# A minibinder at the tryptophan loop of a TlpA family reductase

A tryptophan, set in a loop just ahead of a cysteine, is the landmark of this site. The target is a TlpA family protein disulfide reductase from the Bacteroidota/Chlorobiota group, possibly just one domain of it, and the binder is a helical protein of 63 residues.

Target sequence: MLKPILLSALVSLTFLVSGCTRHEQDAGHPEEATLPAAETEAPEKAPSYLGQTAPDFTLPTLDGQTFRLADHRGKVVLLNFWATWCGPCVIETPELVALYNDLKDRGLVVVGISLDEEGFEVVKPFAEEFNVTYPMVVDDGAVAEAYGGIYGLPTTFVLDKEGRIQQRFIGIFPTEEMRPKLEEMLAKGAS

Starting binder: GQEELEYFKKNYPYQWRRLLKLAKEVGISEEELERIFMEQGASGPAYRELSRELREAKRELEQ

A model of the two together, with the target as the first chain:
């Protein structure tokens, strides 16, 4: 059963994707696999939503709990849009985990918002392999859209304790550069 | 080709390990996996399509 199905499926798979050969990516550009397939120009100025209240959302977490963004007022929040097929997302994950573990008791929250269409089926083994300790959720399309569309991965929003968007990073989150800024934000307004 | 495959293995090691694991679970040798993946361009889009197909095949085996 396996071999006949896989032979037929693999031959069909090969022929079905024959048109994809023109997208040989061996220009060394892993980030080309962005979602959606649009490219984002880096803005010379702050994006228009900086300083605005981050759109709220409520989603089930990988471990069967619920993450509601509005419940985390008073904390600094990193909203990390990512996917298991995104090479740079994999590279950044160990540093995000370390950052979270170092600062969570001081009020840092991190939430990984996966854009994987396969959902927790692919997110769960990833989180297990990398020992991800922060909440993981799967976007159903509405959260990414509410944040203006996510056109490059990873994309990380930094929220202050009032839930306002302070920064947006497209690409690997600059953990070393941002740590002192996050520590400053965590020390402020511990009201 | 082979150069694209080696680039992918080096720069996307997690994704390559996922393909190898899925292939093993459905009875595809590493050599056969490499050939199919190279024919698809050995790229991000090829990874997403092939991993999806392998997961579908695995689910059918488990029925």

All structures and outcomes here are computed, with each effect on binding read from a predicted complex and none measured. Every mutation is made in the binder, and each mutant is compared with the parent sequence, the best design up to that point.

## Helix 4 at the tryptophan, and helix 1

Is the R48→Y mutant predicted to bind worse than the parent sequence?

Result: Yes, far worse. R48, in binder helix 4, lies against the target's W85, whereas the tyrosine mutant cannot be placed on the target with confidence. Arginine's flexible chain and flat, charged tip suit an indole ring, and a stiffer tyrosine may be unable to reproduce that fit.

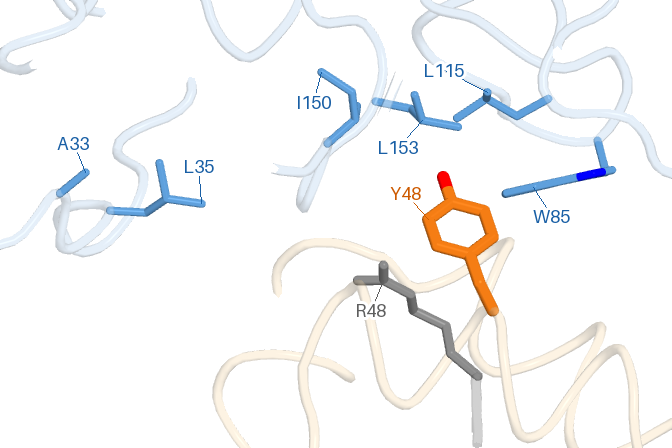
R48→Y with target residues including W85, I150 and L153; close-ups show the old side chain in gray, the new one in orange and the target in blue. Only one of the repeated predictions is pictured each time, with dashes for its possible hydrogen bonds; the text counts only contacts that most of the models share.

Up, down or flat: how does Y7→F affect predicted binding?

Result: Flat. Y7, in helix 1, only grazes the target's H29, and phenylalanine keeps no regular contact. The binder shifts, but this hydroxyl appears to contribute little. The parent sequence stays.

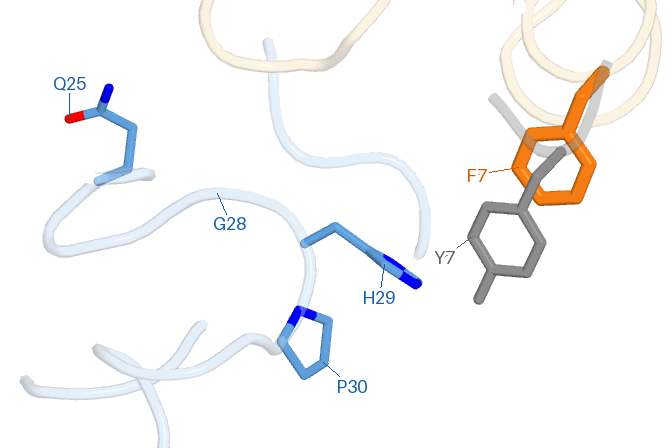
Y7→F with target residues Q25, G28, H29 and P30.

## The arginines of helices 2 and 4

Does R18→Q improve predicted binding over the parent sequence?

Result: Yes, it improves. R18, in helix 2, rests on the target's P125, while glutamine just brushes E129 in an adjusted pose. The contacts alone do not explain the gain, though a shorter, neutral side chain may let the helix settle more comfortably. This mutant becomes the parent sequence.

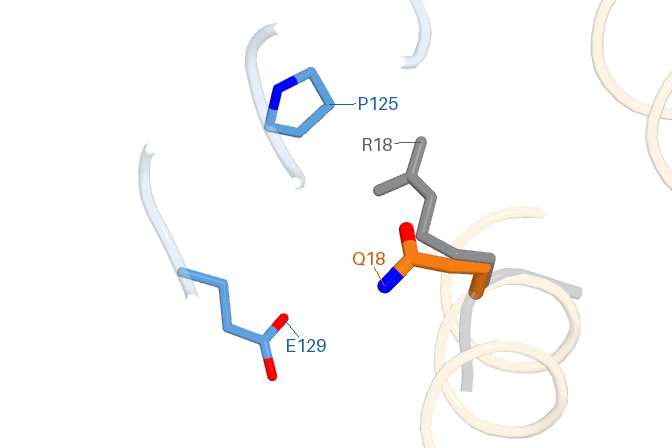
R18→Q with target residues P125 and E129.

Is R17→N expected to bind worse than this new parent sequence?

Result: Yes, by a wide margin. R17, also in helix 2, forms a salt bridge with the target's E129. Asparagine is short and uncharged and finds no lasting partner. The binder moves and its E53 meets the target's L13, which apparently cannot make up for the lost charge pair.

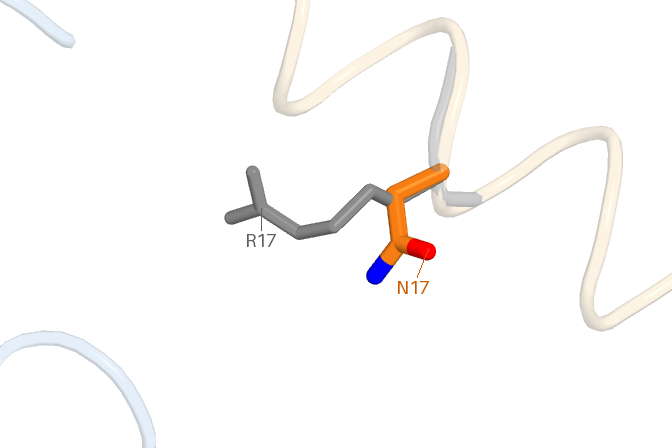
R17→N, with the old binder laid onto the new pose and no target residue near enough to draw.

Does R59→L send predicted binding up, down or leave it flat?

Result: Down. R59, late in helix 4, pairs with the target's E121. Leucine cannot form that salt bridge and holds no contact of its own. As the pose changes, binder L61 also leaves the target's L2, so the decline may reflect both losses.

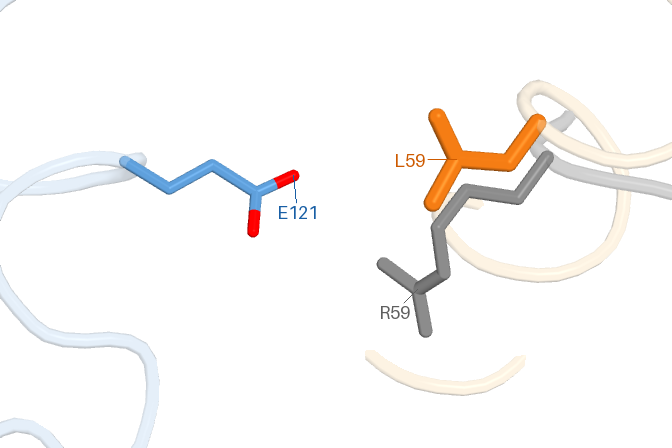
R59→L with target residue E121.

## The middle of helix 4 and the phenylalanine patch

Compared with the parent sequence, is E49→A predicted to improve binding?

Result: No, the two are on a par. Position 49 follows R48 in helix 4, yet neither glutamate nor alanine engages the target consistently. The pose moves, but the acidic group seems dispensable.

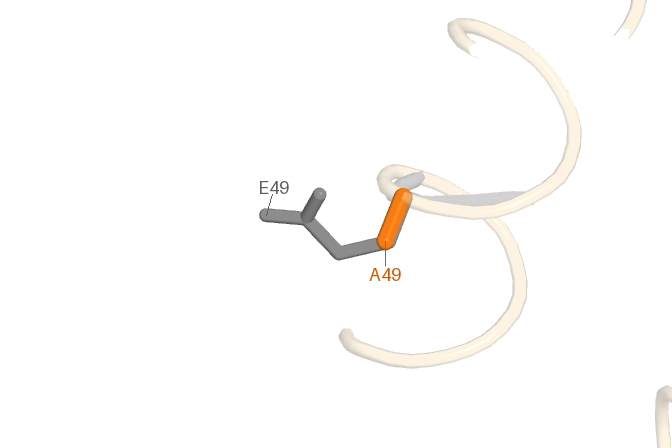
E49→A, with the old binder laid onto the new pose and no target residue within drawing range.

Is the E53→L mutant a worse binder than the parent sequence in the prediction?

Result: Yes, much worse. E53, in helix 4, lightly touches the target's T14, while leucine settles against L13 in an altered pose. Both target residues belong to a largely hydrophobic stretch near the N terminus. The added greasy side chain may favor a poorer arrangement with that stretch; an extra contact need not be a gain.

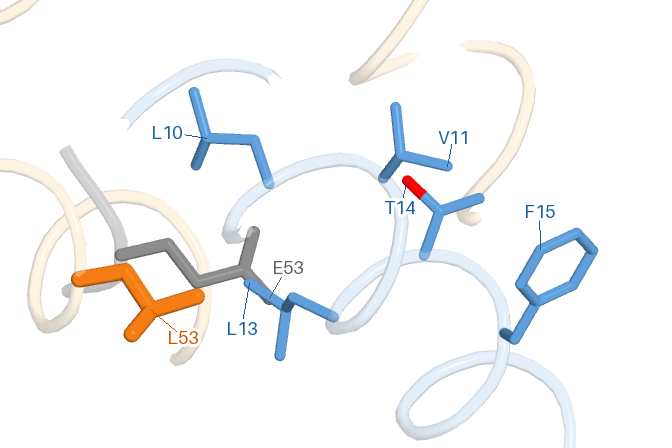
E53→L with target residues L10, V11, L13, T14 and F15.

Up, down or flat: what does Y14→K do to computed binding?

Result: Sharply down. Y14, in helix 2, nestles against the target's V90, F126, E129 and F130. With lysine, no reliable binding arrangement emerges. Although E129 offers an opposite charge, the patch is mostly nonpolar, and a slender, charged chain is probably a poor substitute for the tyrosine.

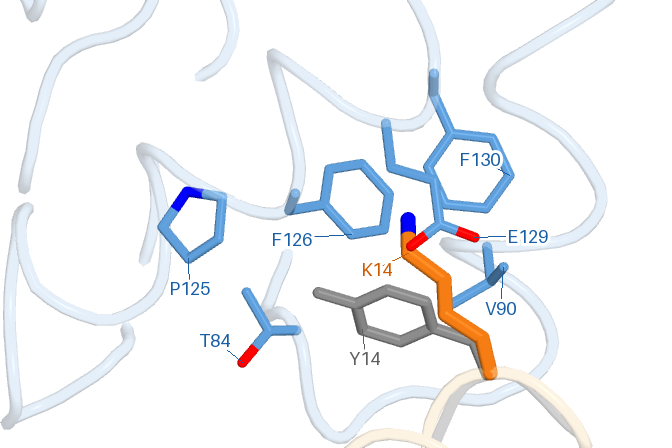
Y14→K, laid onto the earlier design's pose, with target residues including V90, F126, E129 and F130.

Does E49→R bring better predicted binding than the parent sequence?

Result: No, it is comparable. The binder shifts, but arginine finds no persistent partner, just as glutamate has none. Negative, neutral and positive side chains fare alike here, suggesting that position 49 lies outside the working interface.

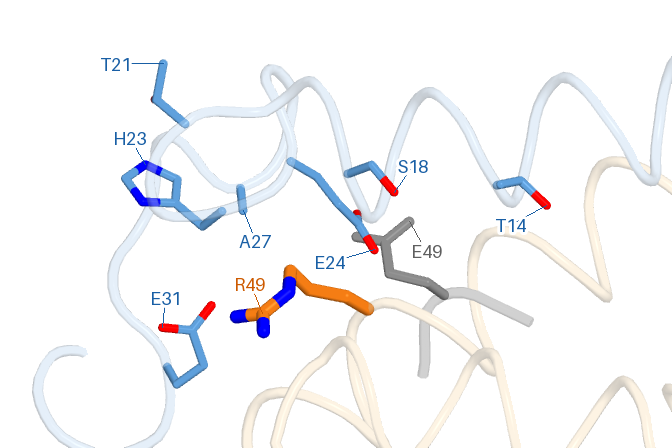
E49→R with target residues including H23, E24 and E31.

## Around the target's W85 and F126

Is G44→V predicted to bind worse than the parent sequence?

Result: No, it binds better in the model. G44, in helix 4, has no side chain and no regular contact with the target. Valine reaches the target's W85, though only lightly, and the pose adjusts. A small nonpolar group beside the indole may help, as may replacing a flexible glycine in a helix. The parent sequence now carries R18→Q + G44→V.

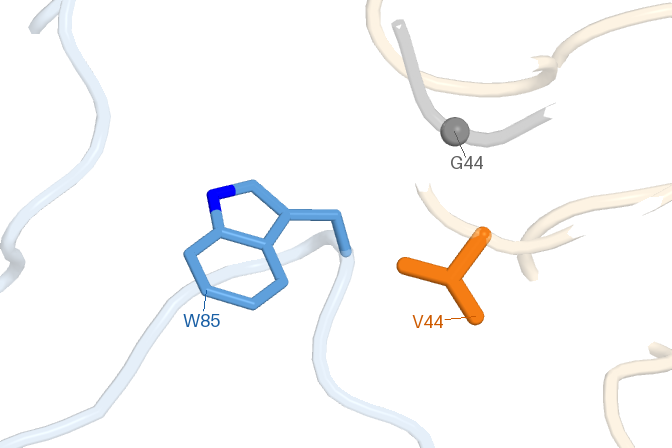
G44→V with target residue W85.

With V44 in place, is the predicted effect of E49→A up, down or flat?

Result: Flat. Position 49 again stays clear of the target with either side chain. In the shifted pose, binder A57 comes to rest on the target's L6 without evident benefit, and the mutation is not kept.

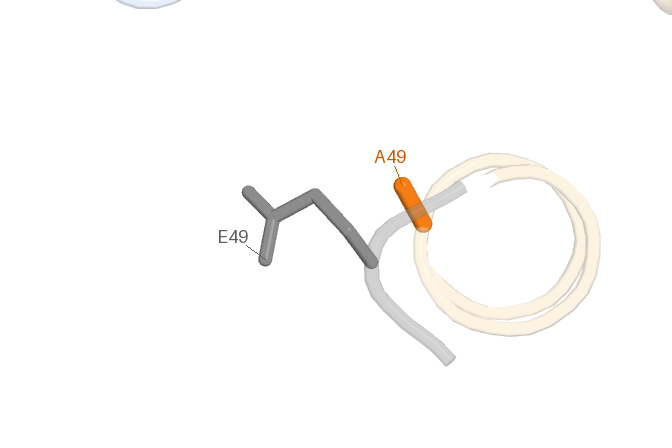
E49→A, with no target residue close enough to appear.

Does Y14→F improve on the parent sequence's predicted binding?

Result: No, it declines steeply. Phenylalanine meets the same target residues as tyrosine, V90, F126, E129 and F130, although the pose changes. The contacts therefore do not explain the drop. Only the hydroxyl is removed, so it may supply a polar interaction or help orient the ring, but no particular hydrogen bond is established.

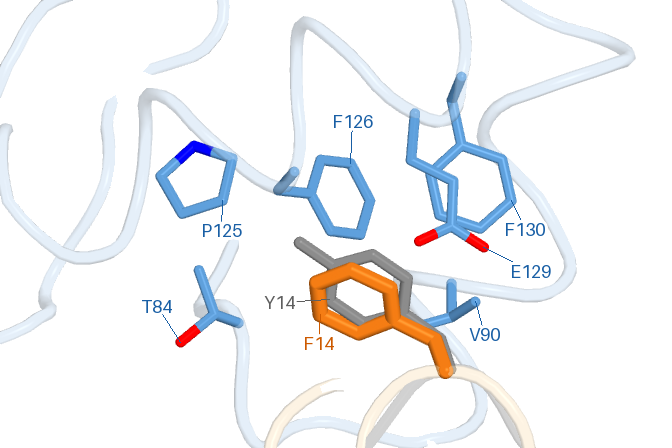
Y14→F, with the old binder laid onto the new pose, among target residues including V90, F126, E129 and F130.

## Along the length of helix 4

Is E53→D expected to bind worse than the parent sequence?

Result: No, it is equivalent. In this background, neither glutamate nor the shorter aspartate stays in touch with the target, and a change of pose makes little difference. Set beside the leucine mutant, this suggests that staying acidic, or at least polar, matters more at position 53 than length.

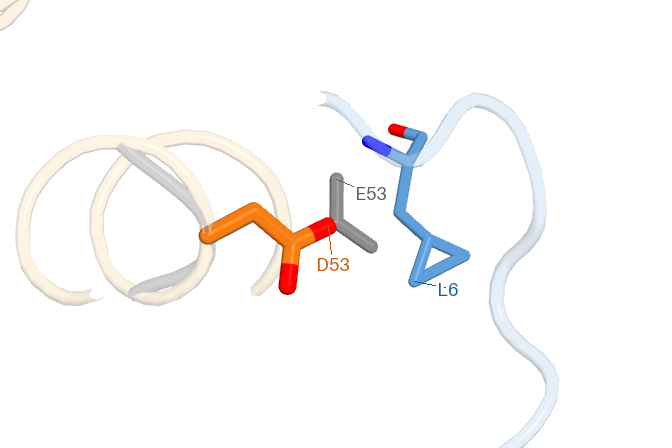
E53→D, with the old binder laid onto the new pose, and target residue L6.

Up, down or flat: where does E60→A take predicted binding?

Result: Flat. E60 sits near the end of helix 4, beside R59, but has no stable target partner. Alanine has none either. The binder moves, yet losing this charge appears to cost nothing.

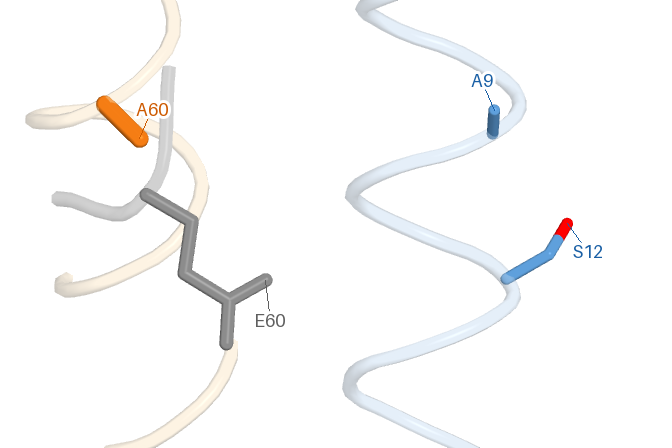
E60→A with target residues A9 and S12.

Is modelled binding improved by E60→L?

Result: No, it is on a par with the parent sequence. The pose changes, but leucine, like glutamate, forms no lasting contact. It may be tolerated here, unlike at position 53, because it does not latch onto the target. The parent sequence keeps E60.

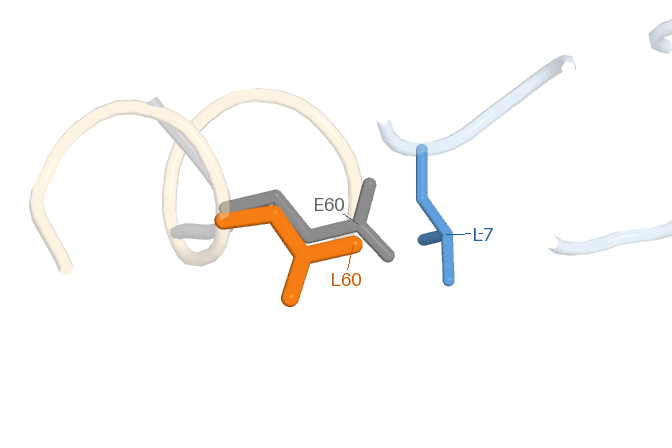
E60→L, with the old binder laid onto the new pose, and target residue L7.

Is V44→P predicted to be worse than the parent sequence?

Result: Yes, it is worse. Proline loses valine's light touch on the target's W85, and the repositioned binder brings its I28 against the target's L2. Glycine also lacks the W85 contact and also trails valine, so that contact plausibly helps. Proline may constrain the backbone unfavorably as well.

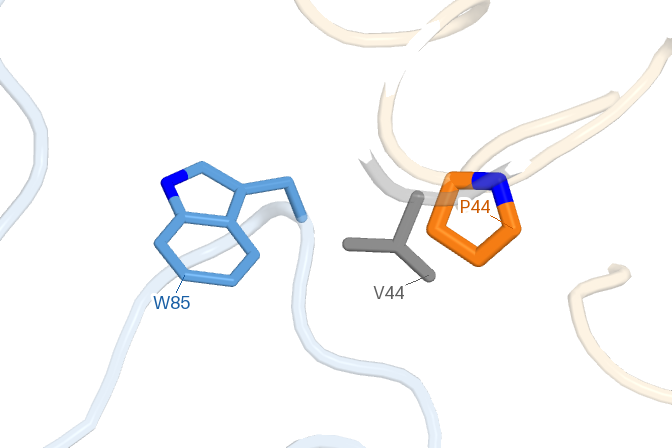
V44→P with target residue W85.

Does R55→P move computed binding up, down or leave it flat?

Result: Far down. R55 forms a salt bridge with the target's E118 and leans on V122. Proline keeps neither interaction, and the binder shifts. Lacking a backbone NH, proline is also likely to distort helix 4, so the cost of the lost contacts cannot be separated from possible damage to the fold.

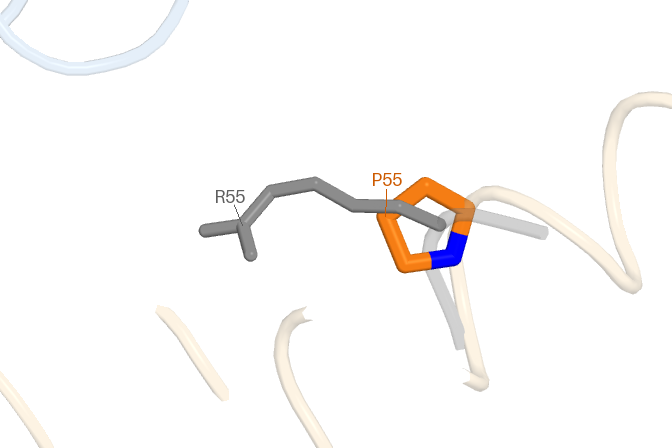
R55→P, with the old binder laid onto the new pose and no target residue near enough to show.

## The whole interface

The best design overall is R18→Q + G44→V. It is predicted to bind far better than the starting binder, and its interface is modelled with confidence.

Final binder: GQEELEYFKKNYPYQWRQLLKLAKEVGISEEELERIFMEQGASVPAYRELSRELREAKRELEQ

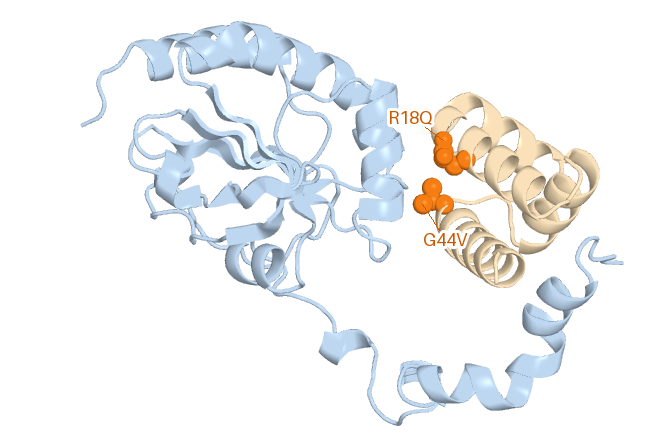
The final complex, with the target in pale blue, the binder in pale orange and the side chains changed from the start as orange spheres.

The predictions favor a binder that surrounds the target's W85. Binder Y47 and R48 lie against it, as does Q15, which also hydrogen bonds to the backbone of the target's T84. Arginine is strongly preferred to tyrosine at 48, and a small nonpolar valine does better at 44 than glycine or proline. Binder Y12 rests on the target's G87 and binder I28 on its I5, although these positions, like 15 and 47, remain untested.

On the patch formed by the target's V90, F126, E129 and F130, the predictions favor tyrosine at binder position 14, with both ring and hydroxyl. They also favor long, positive side chains facing the target's glutamates: R17 for E129, R55 for E118 and R59 for E121. That preference does not extend to position 18, where neutral glutamine does better than arginine.

Binder positions 7, 49 and 60 tolerate the substitutions tried, and 53 accepts either acidic residue. The predictions argue against removing the salt bridges, replacing Y14 or R48, putting leucine at 53, and placing proline at 44 or 55.